Designing an antibody against the bacterial protease Prp

Prp is a bacterial cysteine protease involved in ribosomal protein processing.

Target sequence: MINVTIYKDSSDQFVGFEFDGHAEADEYGRDIVCAAASVLSINTINSIEEFTDDAFECNSDEESGYLMFRLTEELSNESKILMKSLVRGVKDIQKDNEKYIKIVFKEV

Starting antibody variable domains: VH: EVQLVQSGAEVKKPGESLKISCKGSGYSFGPLRIGWVRQMPGKGLEWMGIIYPDVGSTRYSPSFQGQVTISADKSITTAYLQWSSLKASDTAMYYCARGYPGGGNAFAYWGQGTLVTVSS VL: DIVMTQTPLSSPVTLGQPASISCRSSQSLSWSGGHAYLSWLQQRPGQPPRLLIYKASNRFSGVPDRFSGSGAGTDFTLKISRVEAEDVGVYYCMQTFLLPYTFGGGTKVEIK

Co-folded model of the target and the binder:
């Protein structure tokens, strides 16, 4: 089970996310849901880092399948769009995979 | 000015509980991580864990998982490190540190340290 | 866990001369094409650690320009162009790329 937490501010702007969990180690590279979530989240982080000057913090732990990302200041328009794209992608993955991925929204 | 002020030195006996504090000021406390670092006498630095105070998310070094509890109280801008049962091997200097946004997760601001001595 | 290996363990230097400290990680400290999540800390005798360098080469605010960092991938260097008496202490590299975060073993800089 992958637990996805999406952080949003009081204006419903998405400001961060946390992925926690993955399939067993022997399934990790073969699990389509884990692979899709990993590519989507890492591509979002890399895009924000490469294409914007927005300040963020990021933590990962490969062994536990943990990835946390938080924009810490006002978001650029580019980051707002990239965060919306991430949330859309995670919801799309969940539609056909409700047994393997859970999404929770949390206000910060 | 960003400051982290830690609680004072402690002298304890094995088996006693302890909770030490790290009070942050001069910044918005919630969104920025607080880390805890141990330095045993004459030794190097060891990362213990981190907390994001606004969401309460914690991550521990495997060496400290189950050995300590990291927590925070946003209303008084304070992070905590606590033991339910101290051991003599917990004798060390303990530092809190705050993350630096956009600085590659670096810890830019450090508390003055809290010396914990555990002896019979 | 990412192992951080510092050399030398001790660096006695003459005042005004350069010092160079090496840090090697057991794996890359960056996302593809990204900055390295490597910082350098100074700990003067009896004091808490102090951030000198973040992202391998960026000097933190208030740090004298005689301190410089360089490196990429798994090899990183901290240089002090002209050592002053106040630079005595232990220097640590730290990776903040993957949990658990890890430190190098430290390098003691002292005046001979």
């Amino acid at each position: 089970m992958i637990n996805v937490t999406i952080y949003k501010d009081s204006s419903d702007q998405f400001v961060g996310f946390e992925f926690d969990g993955h399939a067993e180690a022997d399934e990790y590279g073969r699990d389509i849901v884990c692979a899709a979530a990993s590519v989507l989240s890492i591509n979002t982080i890399n895009s924000i880092e490469e294409f914007t000057d927005d300040a963020f913090e990021c933590n990962s732990d490969e062994e536990s399948g943990y990835l946390m990302f938080r924009l810490t200041e006002e978001l650029s328009n580019e980051s707002k769009i990239l965060m919306k794209s991430l949330v859309r992608g995670v919801k799309d993955i969940q539609k056909d995979n409700e047994k393997y991925i859970k999404i929770v929204f949390k206000e910060v | 000015e960003v400051q982290l002020v830690q609680s004072g030195a402690e002298v304890k006996k094995p088996g006693e509980s302890l909770k030490i504090s790290c009070k942050g000021s001069g910044y918005s406390f919630g969104p920025l991580r607080i880390g805890w670092v141990r330095q045993m006498p004459g030794k190097g630095l060891e990362w213990m864990g981190i907390i994001y105070p606004d969401v309460g998310s914690t991550r521990y070094s495997p060496s400290f998982q189950g050995q300590v509890t990291i927590s925070a109280d946003k209303s008084i801008t304070t992070a905590y490190l606590q033991w339910s049962s101290l051991k003599a091997s917990d004798t060390a200097m303990y530092y809190c540190a705050r993350g630096y946004p956009g600085g590659g997760n670096a810890f830019a601001y450090w508390g003055q340290g809290t010396l914990v001595t555990v002896s019979s | 866990d990412i192992v951080m290996t510092q050399t030398p363990l001790s660096s006695p230097v003459t005042l005004g001369q350069p010092a160079s400290i090496s840090c090697r990680s057991s794996q890359s400290l960056s996302w593809s094409g990204g900055h390295a999540y490597l910082s350098w800390l100074q700990q003067r005798p009896g004091q808490p650690p102090r951030l000198l360098i973040y992202k391998a080469s960026n000097r933190f605010s208030g740090v004298p320009d005689r301190f410089s960092g360089s490196g990429a991938g798994t090899d990183f260097t901290l240089k002090i162009s002209r050592v002053e008496a106040e630079d005595v202490g232990v220097y640590y590299c730290m990776q903040t790329f993957l949990l658990p975060y890890t430190f190098g073993g430290g390098t003691k800089v002292e005046i001979k």

The site centred on a target strand running from Phe56 to Asp61, with neighbouring residues including Tyr66, Arg70 and Thr72. Numbering is sequential along each chain, without an antibody numbering scheme. All structures, and every verdict on whether binding rose, fell or held steady, came from computation rather than experiment. Each variant was made from, and compared with, the best design up to that point, called the baseline.

1. Heavy-chain Arg33Met + light-chain Leu98Gln gave a better predicted binder and became the baseline. Arg33 had formed a salt bridge with target Glu57 and a hydrogen bond to Asn59. Methionine gave up both, but still lay against Glu57 and made a backbone hydrogen bond to it. Gln98 only grazed target Ser60 and Glu62, where leucine had packed. New packing elsewhere, including heavy-chain Pro31 against target Thr72, may have offset the losses, though neither substitution was tested alone.

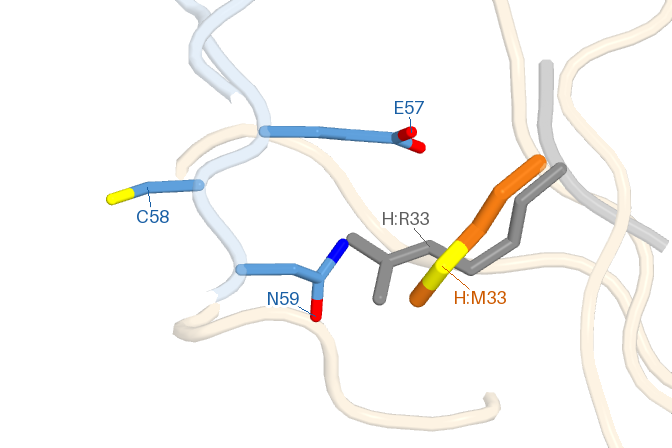
Heavy-chain Arg33Met, with the old side chain in gray, the new one in orange and target Glu57, Cys58 and Asn59 in blue. These views use one predicted model apiece and draw its polar contacts as dashes; the discussion ignores those that don't recur across predictions.

2. Heavy-chain Asp54His + Asn105Ile produced a far poorer predicted binder and was dropped. Asp54 had paired with the positive charge of target Arg70, while Asn105 had hydrogen-bonded to the backbone of target Cys58. Histidine lacks the negative charge, and an isoleucine side chain cannot hydrogen-bond. Either loss could have mattered, but the variant could not be placed reliably on the target.

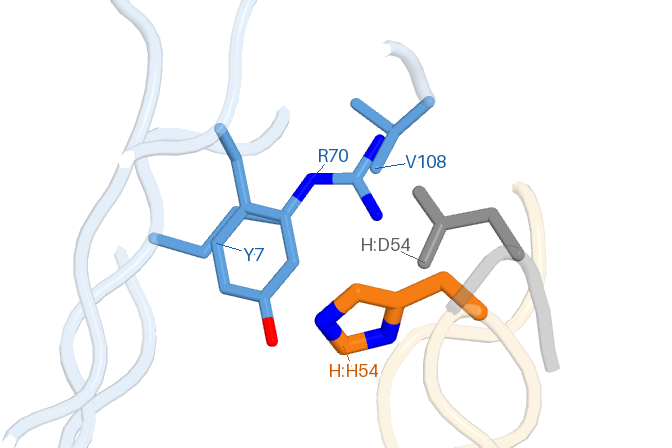
Heavy-chain Asp54His beside target Tyr7, Arg70 and Val108.

3. With heavy-chain Ile34Val + light-chain Trp31Phe, predicted binding was about the same, and the baseline stayed. Neither residue at heavy-chain position 34 made lasting contact with the target. Trp31 had covered target Ile42, Cys58, Ser60 and Leu67, a largely hydrophobic patch between helix and strands. The smaller phenylalanine ring rested only on Cys58, at no evident cost.

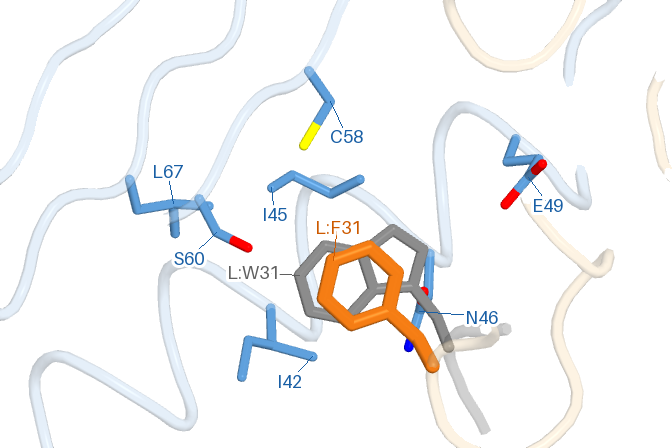
Light-chain Trp31Phe with target Ile42, Ile45, Asn46, Glu49, Cys58, Ser60 and Leu67.

4. Heavy-chain Pro31Ala + Asn105Leu was a much poorer predicted binder and was discarded. Pro31 had leaned on target Thr72, and Asn105 had bonded to the target Cys58 backbone. No trustworthy bound arrangement emerged for their replacements. This second large setback with a hydrophobic residue at position 105 suggested that the polar amide mattered, although a second substitution accompanied it each time.

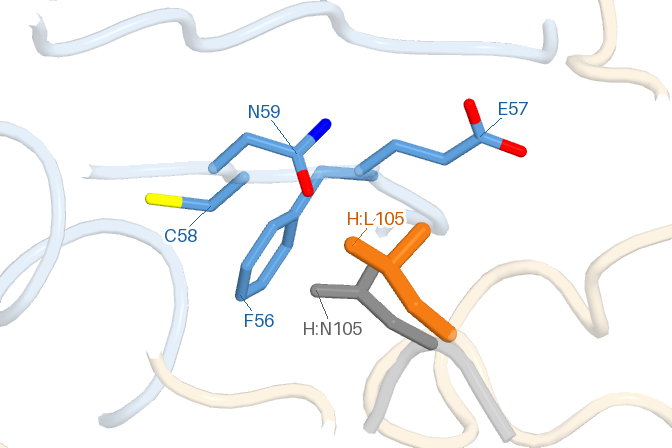
Heavy-chain Asn105Leu alongside target Phe56, Glu57, Cys58 and Asn59.

5. Heavy-chain Ala106Gly made a comparable predicted binder and was not adopted. Neither alanine nor glycine touched the target consistently, so removing the methyl group left the contacts essentially as they were.

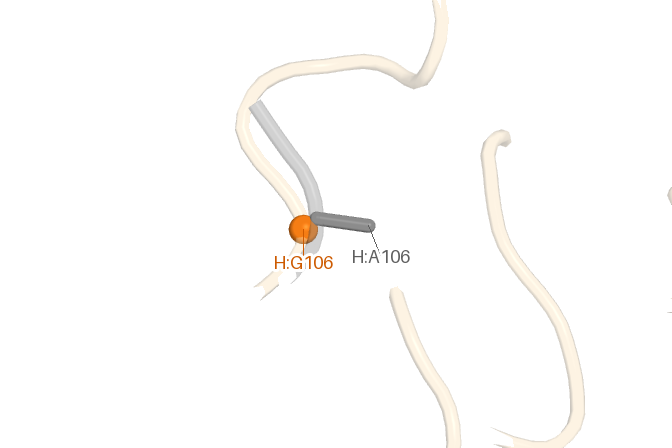
Heavy-chain Ala106Gly, with no target residue near enough to draw.

6. Heavy-chain Leu32Asn + light-chain Trp31Met + light-chain Leu99Thr yielded a poorer predicted binder, so the baseline stood. Asn32 only brushed target Thr72, where leucine had packed. Met31 reached target Ile42 and Ile45 but lost the ring's contacts with Cys58, Ser60 and Leu67. Thr99 kept the backbone pairing with target Ser60 and added a hydrogen bond there, yet surrendered leucine's packing against Ser60, Asp61 and Tyr66. The added hydrogen bonding probably could not repay the lost packing.

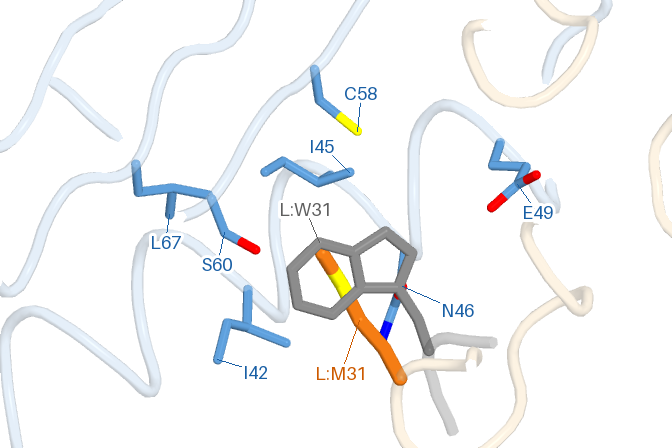
Light-chain Trp31Met with target Ile42, Ile45, Asn46, Glu49, Cys58, Ser60 and Leu67.

7. Heavy-chain Arg59Leu + heavy-chain Gly99Asp + light-chain Tyr101Arg was neither a better nor a poorer predicted binder and was set aside. Leu59 stayed against target Tyr66 but lost arginine's salt bridge to Asp61 and hydrogen bond to Ser64. Asp99 pressed a negative charge against target Glu57, which glycine had scarcely reached. Arg101 preserved tyrosine's hydrogen bond to target Asn59 without its packing. The contacts did not explain why these seemingly unfavorable changes were tolerated.

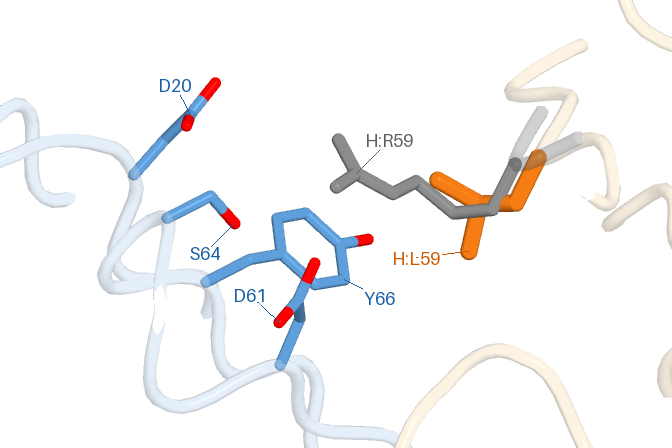
Heavy-chain Arg59Leu near target Asp20, Asp61, Ser64 and Tyr66.

8. Light-chain Trp31Phe alone gave a similar predicted binder, and tryptophan was retained. Phenylalanine held on to target Ile42 and Cys58 while releasing Ser60 and Leu67. A smaller aromatic ring thus seemed sufficient for this patch.

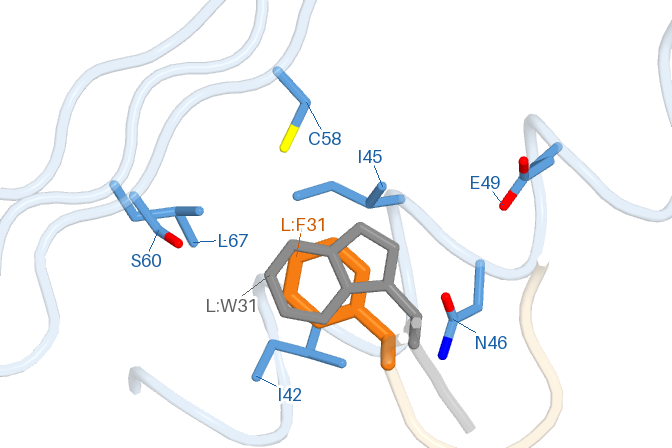
Light-chain Trp31Phe beside target Ile42, Ile45, Asn46, Glu49, Cys58, Ser60 and Leu67.

9. Heavy-chain Tyr100Gly + heavy-chain Ala106Gly + light-chain Ala36Pro was a better predicted binder, and all three were carried forward. None of the old residues had steadily contacted the target, and of the new ones only Gly100 skimmed target Glu57. Elsewhere, light-chain His35 gained a hydrogen bond to target Glu49, and heavy-chain Pro31 and Leu32 settled against target Arg70 and Glu57, respectively. Heavy-chain Gly102 lost its backbone bond to target Phe56. Because glycine loosens a backbone and proline restricts it, reshaped loops were a plausible cause.

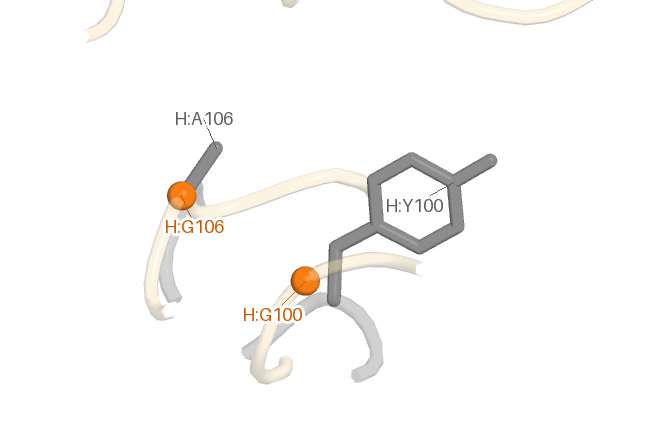
Heavy-chain Tyr100Gly + Ala106Gly, with no target residue close enough to show.

10. Light-chain Asn58Lys left predicted binding about level and was not kept. The site had several acidic residues, but lysine, like the asparagine before it, found no stable partner on the target.

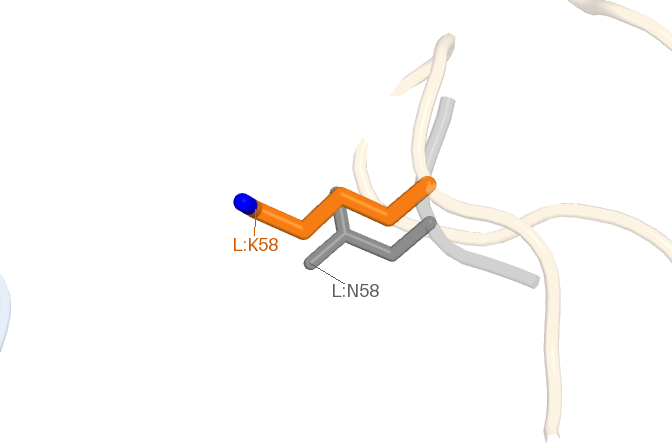
Light-chain Asn58Lys, with no target residue in drawing range.

11. Light-chain Ser30Ala resulted in a roughly equivalent predicted binder, leaving the baseline in place. Neither residue engaged the target steadily, so the serine hydroxyl appeared dispensable.

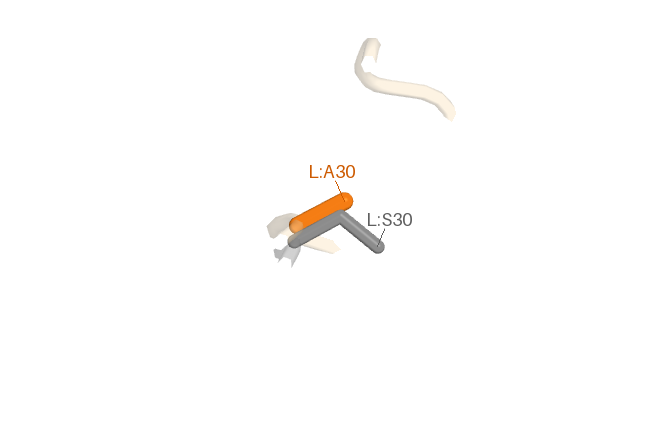
Light-chain Ser30Ala, with no target residue near enough to appear.

12. Heavy-chain Arg59Tyr + Asn105Gln made a poorer predicted binder and was rejected. In this baseline Arg59 simply lay against target Tyr66, and tyrosine kept that contact while adding a hydrogen bond. Gln105, however, lost asparagine's packing and hydrogen bond at target Cys58, making only glancing contact there and at Phe56. Light-chain Gln98 also lost bonds to target Ser60 and the Glu62 backbone, while gaining one to the Glu62 side chain. Glutamine carries asparagine's amide one carbon farther out, so length may have mattered at position 105 as well as polarity.

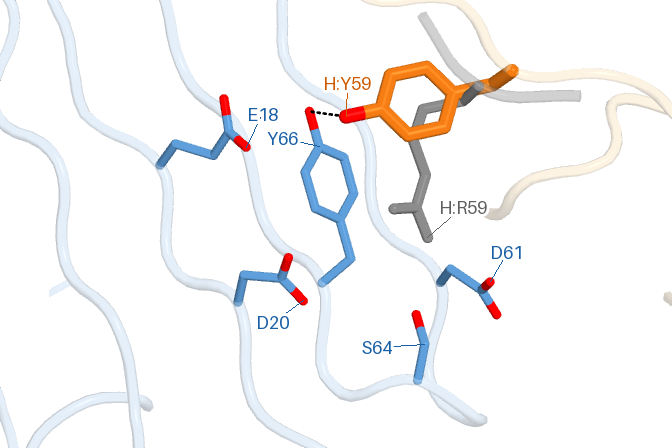
Heavy-chain Arg59Tyr with target Glu18, Asp20, Asp61, Ser64 and Tyr66.

13. After heavy-chain Gly103Ala, predicted binding was little changed, and glycine stayed. Its faint contacts with target Glu49, Ala55 and Phe56 disappeared with alanine. So did the contacts gained in variant 9, including the bond from light-chain His35 to target Glu49, suggesting that these alone did not explain that earlier improvement.

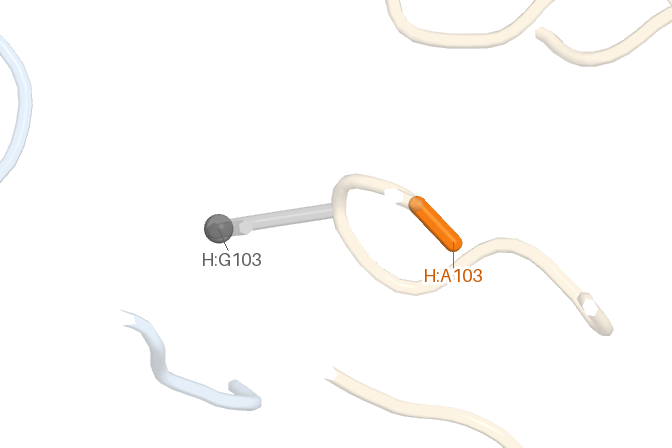
Heavy-chain Gly103Ala, with the old binder laid onto the new pose and no target residue close enough to draw.

14. Heavy-chain Pro31Gln + Leu32Val + Gly102Asn was a comparable predicted binder and went no further. Gln31 kept proline's contact with target Arg70 but lost Thr72, while Val32 kept leucine's contact with target Thr72 but lost Glu57. Asn102 packed against target Ala55, which glycine had only grazed, and hydrogen-bonded to the backbones of target Asp54 and Phe56. Gains and losses may have cancelled.

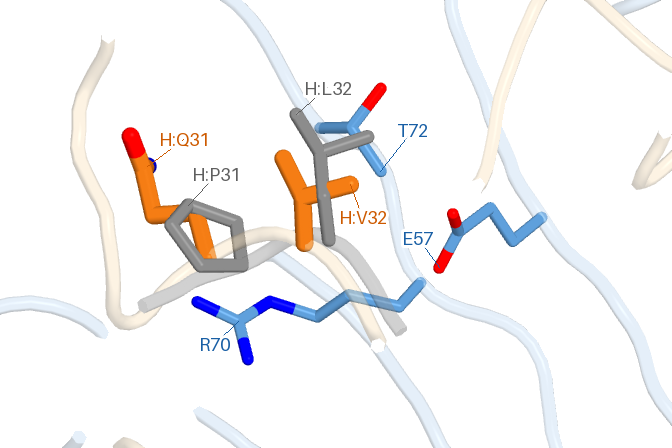
Heavy-chain Pro31Gln + Leu32Val beside target Glu57, Arg70 and Thr72.

15. Heavy-chain Gly30Asn gave a better predicted binder and became the baseline. Neither residue made lasting target contact, so the benefit was presumably indirect, perhaps through loop conformation. Heavy-chain Tyr52 gained a hydrogen bond to target Glu57 and packing against Arg70, and heavy-chain Gly104 paired backbone to backbone with target Phe56. These gains apparently outweighed the loss of a salt bridge between light-chain Lys55 and target Glu49, and of packing between light-chain Tyr101 and target Asn59.

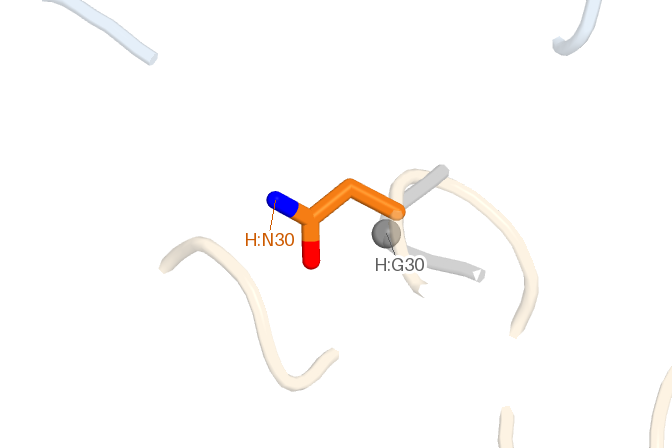
Heavy-chain Gly30Asn, with no target residue near enough to show.

Variant 15 was the best design overall and a far better predicted binder than the start, although its modelled interface was only moderately certain. It carried heavy-chain Gly30Asn + Arg33Met + Tyr100Gly + Ala106Gly and light-chain Ala36Pro + Leu98Gln.

Final sequences: VH: EVQLVQSGAEVKKPGESLKISCKGSGYSFNPLMIGWVRQMPGKGLEWMGIIYPDVGSTRYSPSFQGQVTISADKSITTAYLQWSSLKASDTAMYYCARGGPGGGNGFAYWGQGTLVTVSS VL: DIVMTQTPLSSPVTLGQPASISCRSSQSLSWSGGHPYLSWLQQRPGQPPRLLIYKASNRFSGVPDRFSGSGAGTDFTLKISRVEAEDVGVYYCMQTFQLPYTFGGGTKVEIK

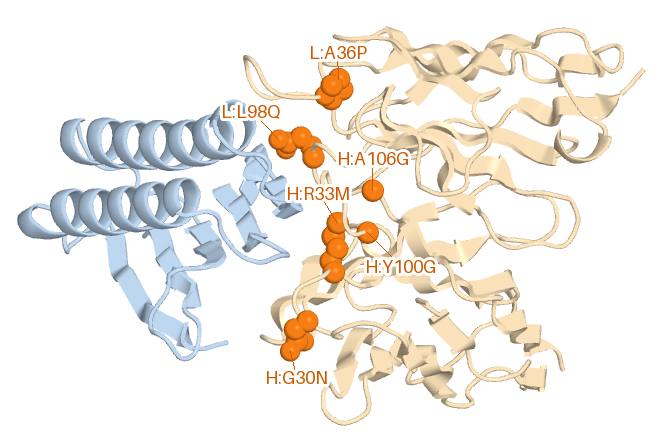
The whole final complex, with the target in pale blue, the binder in pale orange and side chains that differ from the start as orange spheres.

The predictions favored a binder that hydrogen-bonded along the target strand. Heavy-chain Gly104 and Asn105 and light-chain Leu99 met the backbone of target Phe56, Cys58 and Ser60, respectively, while heavy-chain Tyr52 and light-chain Tyr101 bonded to target Asn59. Around this strand, the favored designs placed an aromatic ring at light-chain 31 on the hydrophobic patch, leucines at heavy-chain 32 and light-chain 99 against target Thr72 and Tyr66, and an acidic side chain at heavy-chain 54 opposite target Arg70.

Not every target charge needed a partner, since nonpolar residues were accommodated at heavy-chain 33 and 59. Loop positions with little direct contact also counted, most clearly asparagine at heavy-chain 30. The changes to avoid, all inferred from combined substitutions, were a hydrophobic or longer side chain at heavy-chain 105, the simultaneous loss of packing from both leucines and the aromatic ring, and possibly removal of the charge at heavy-chain 54.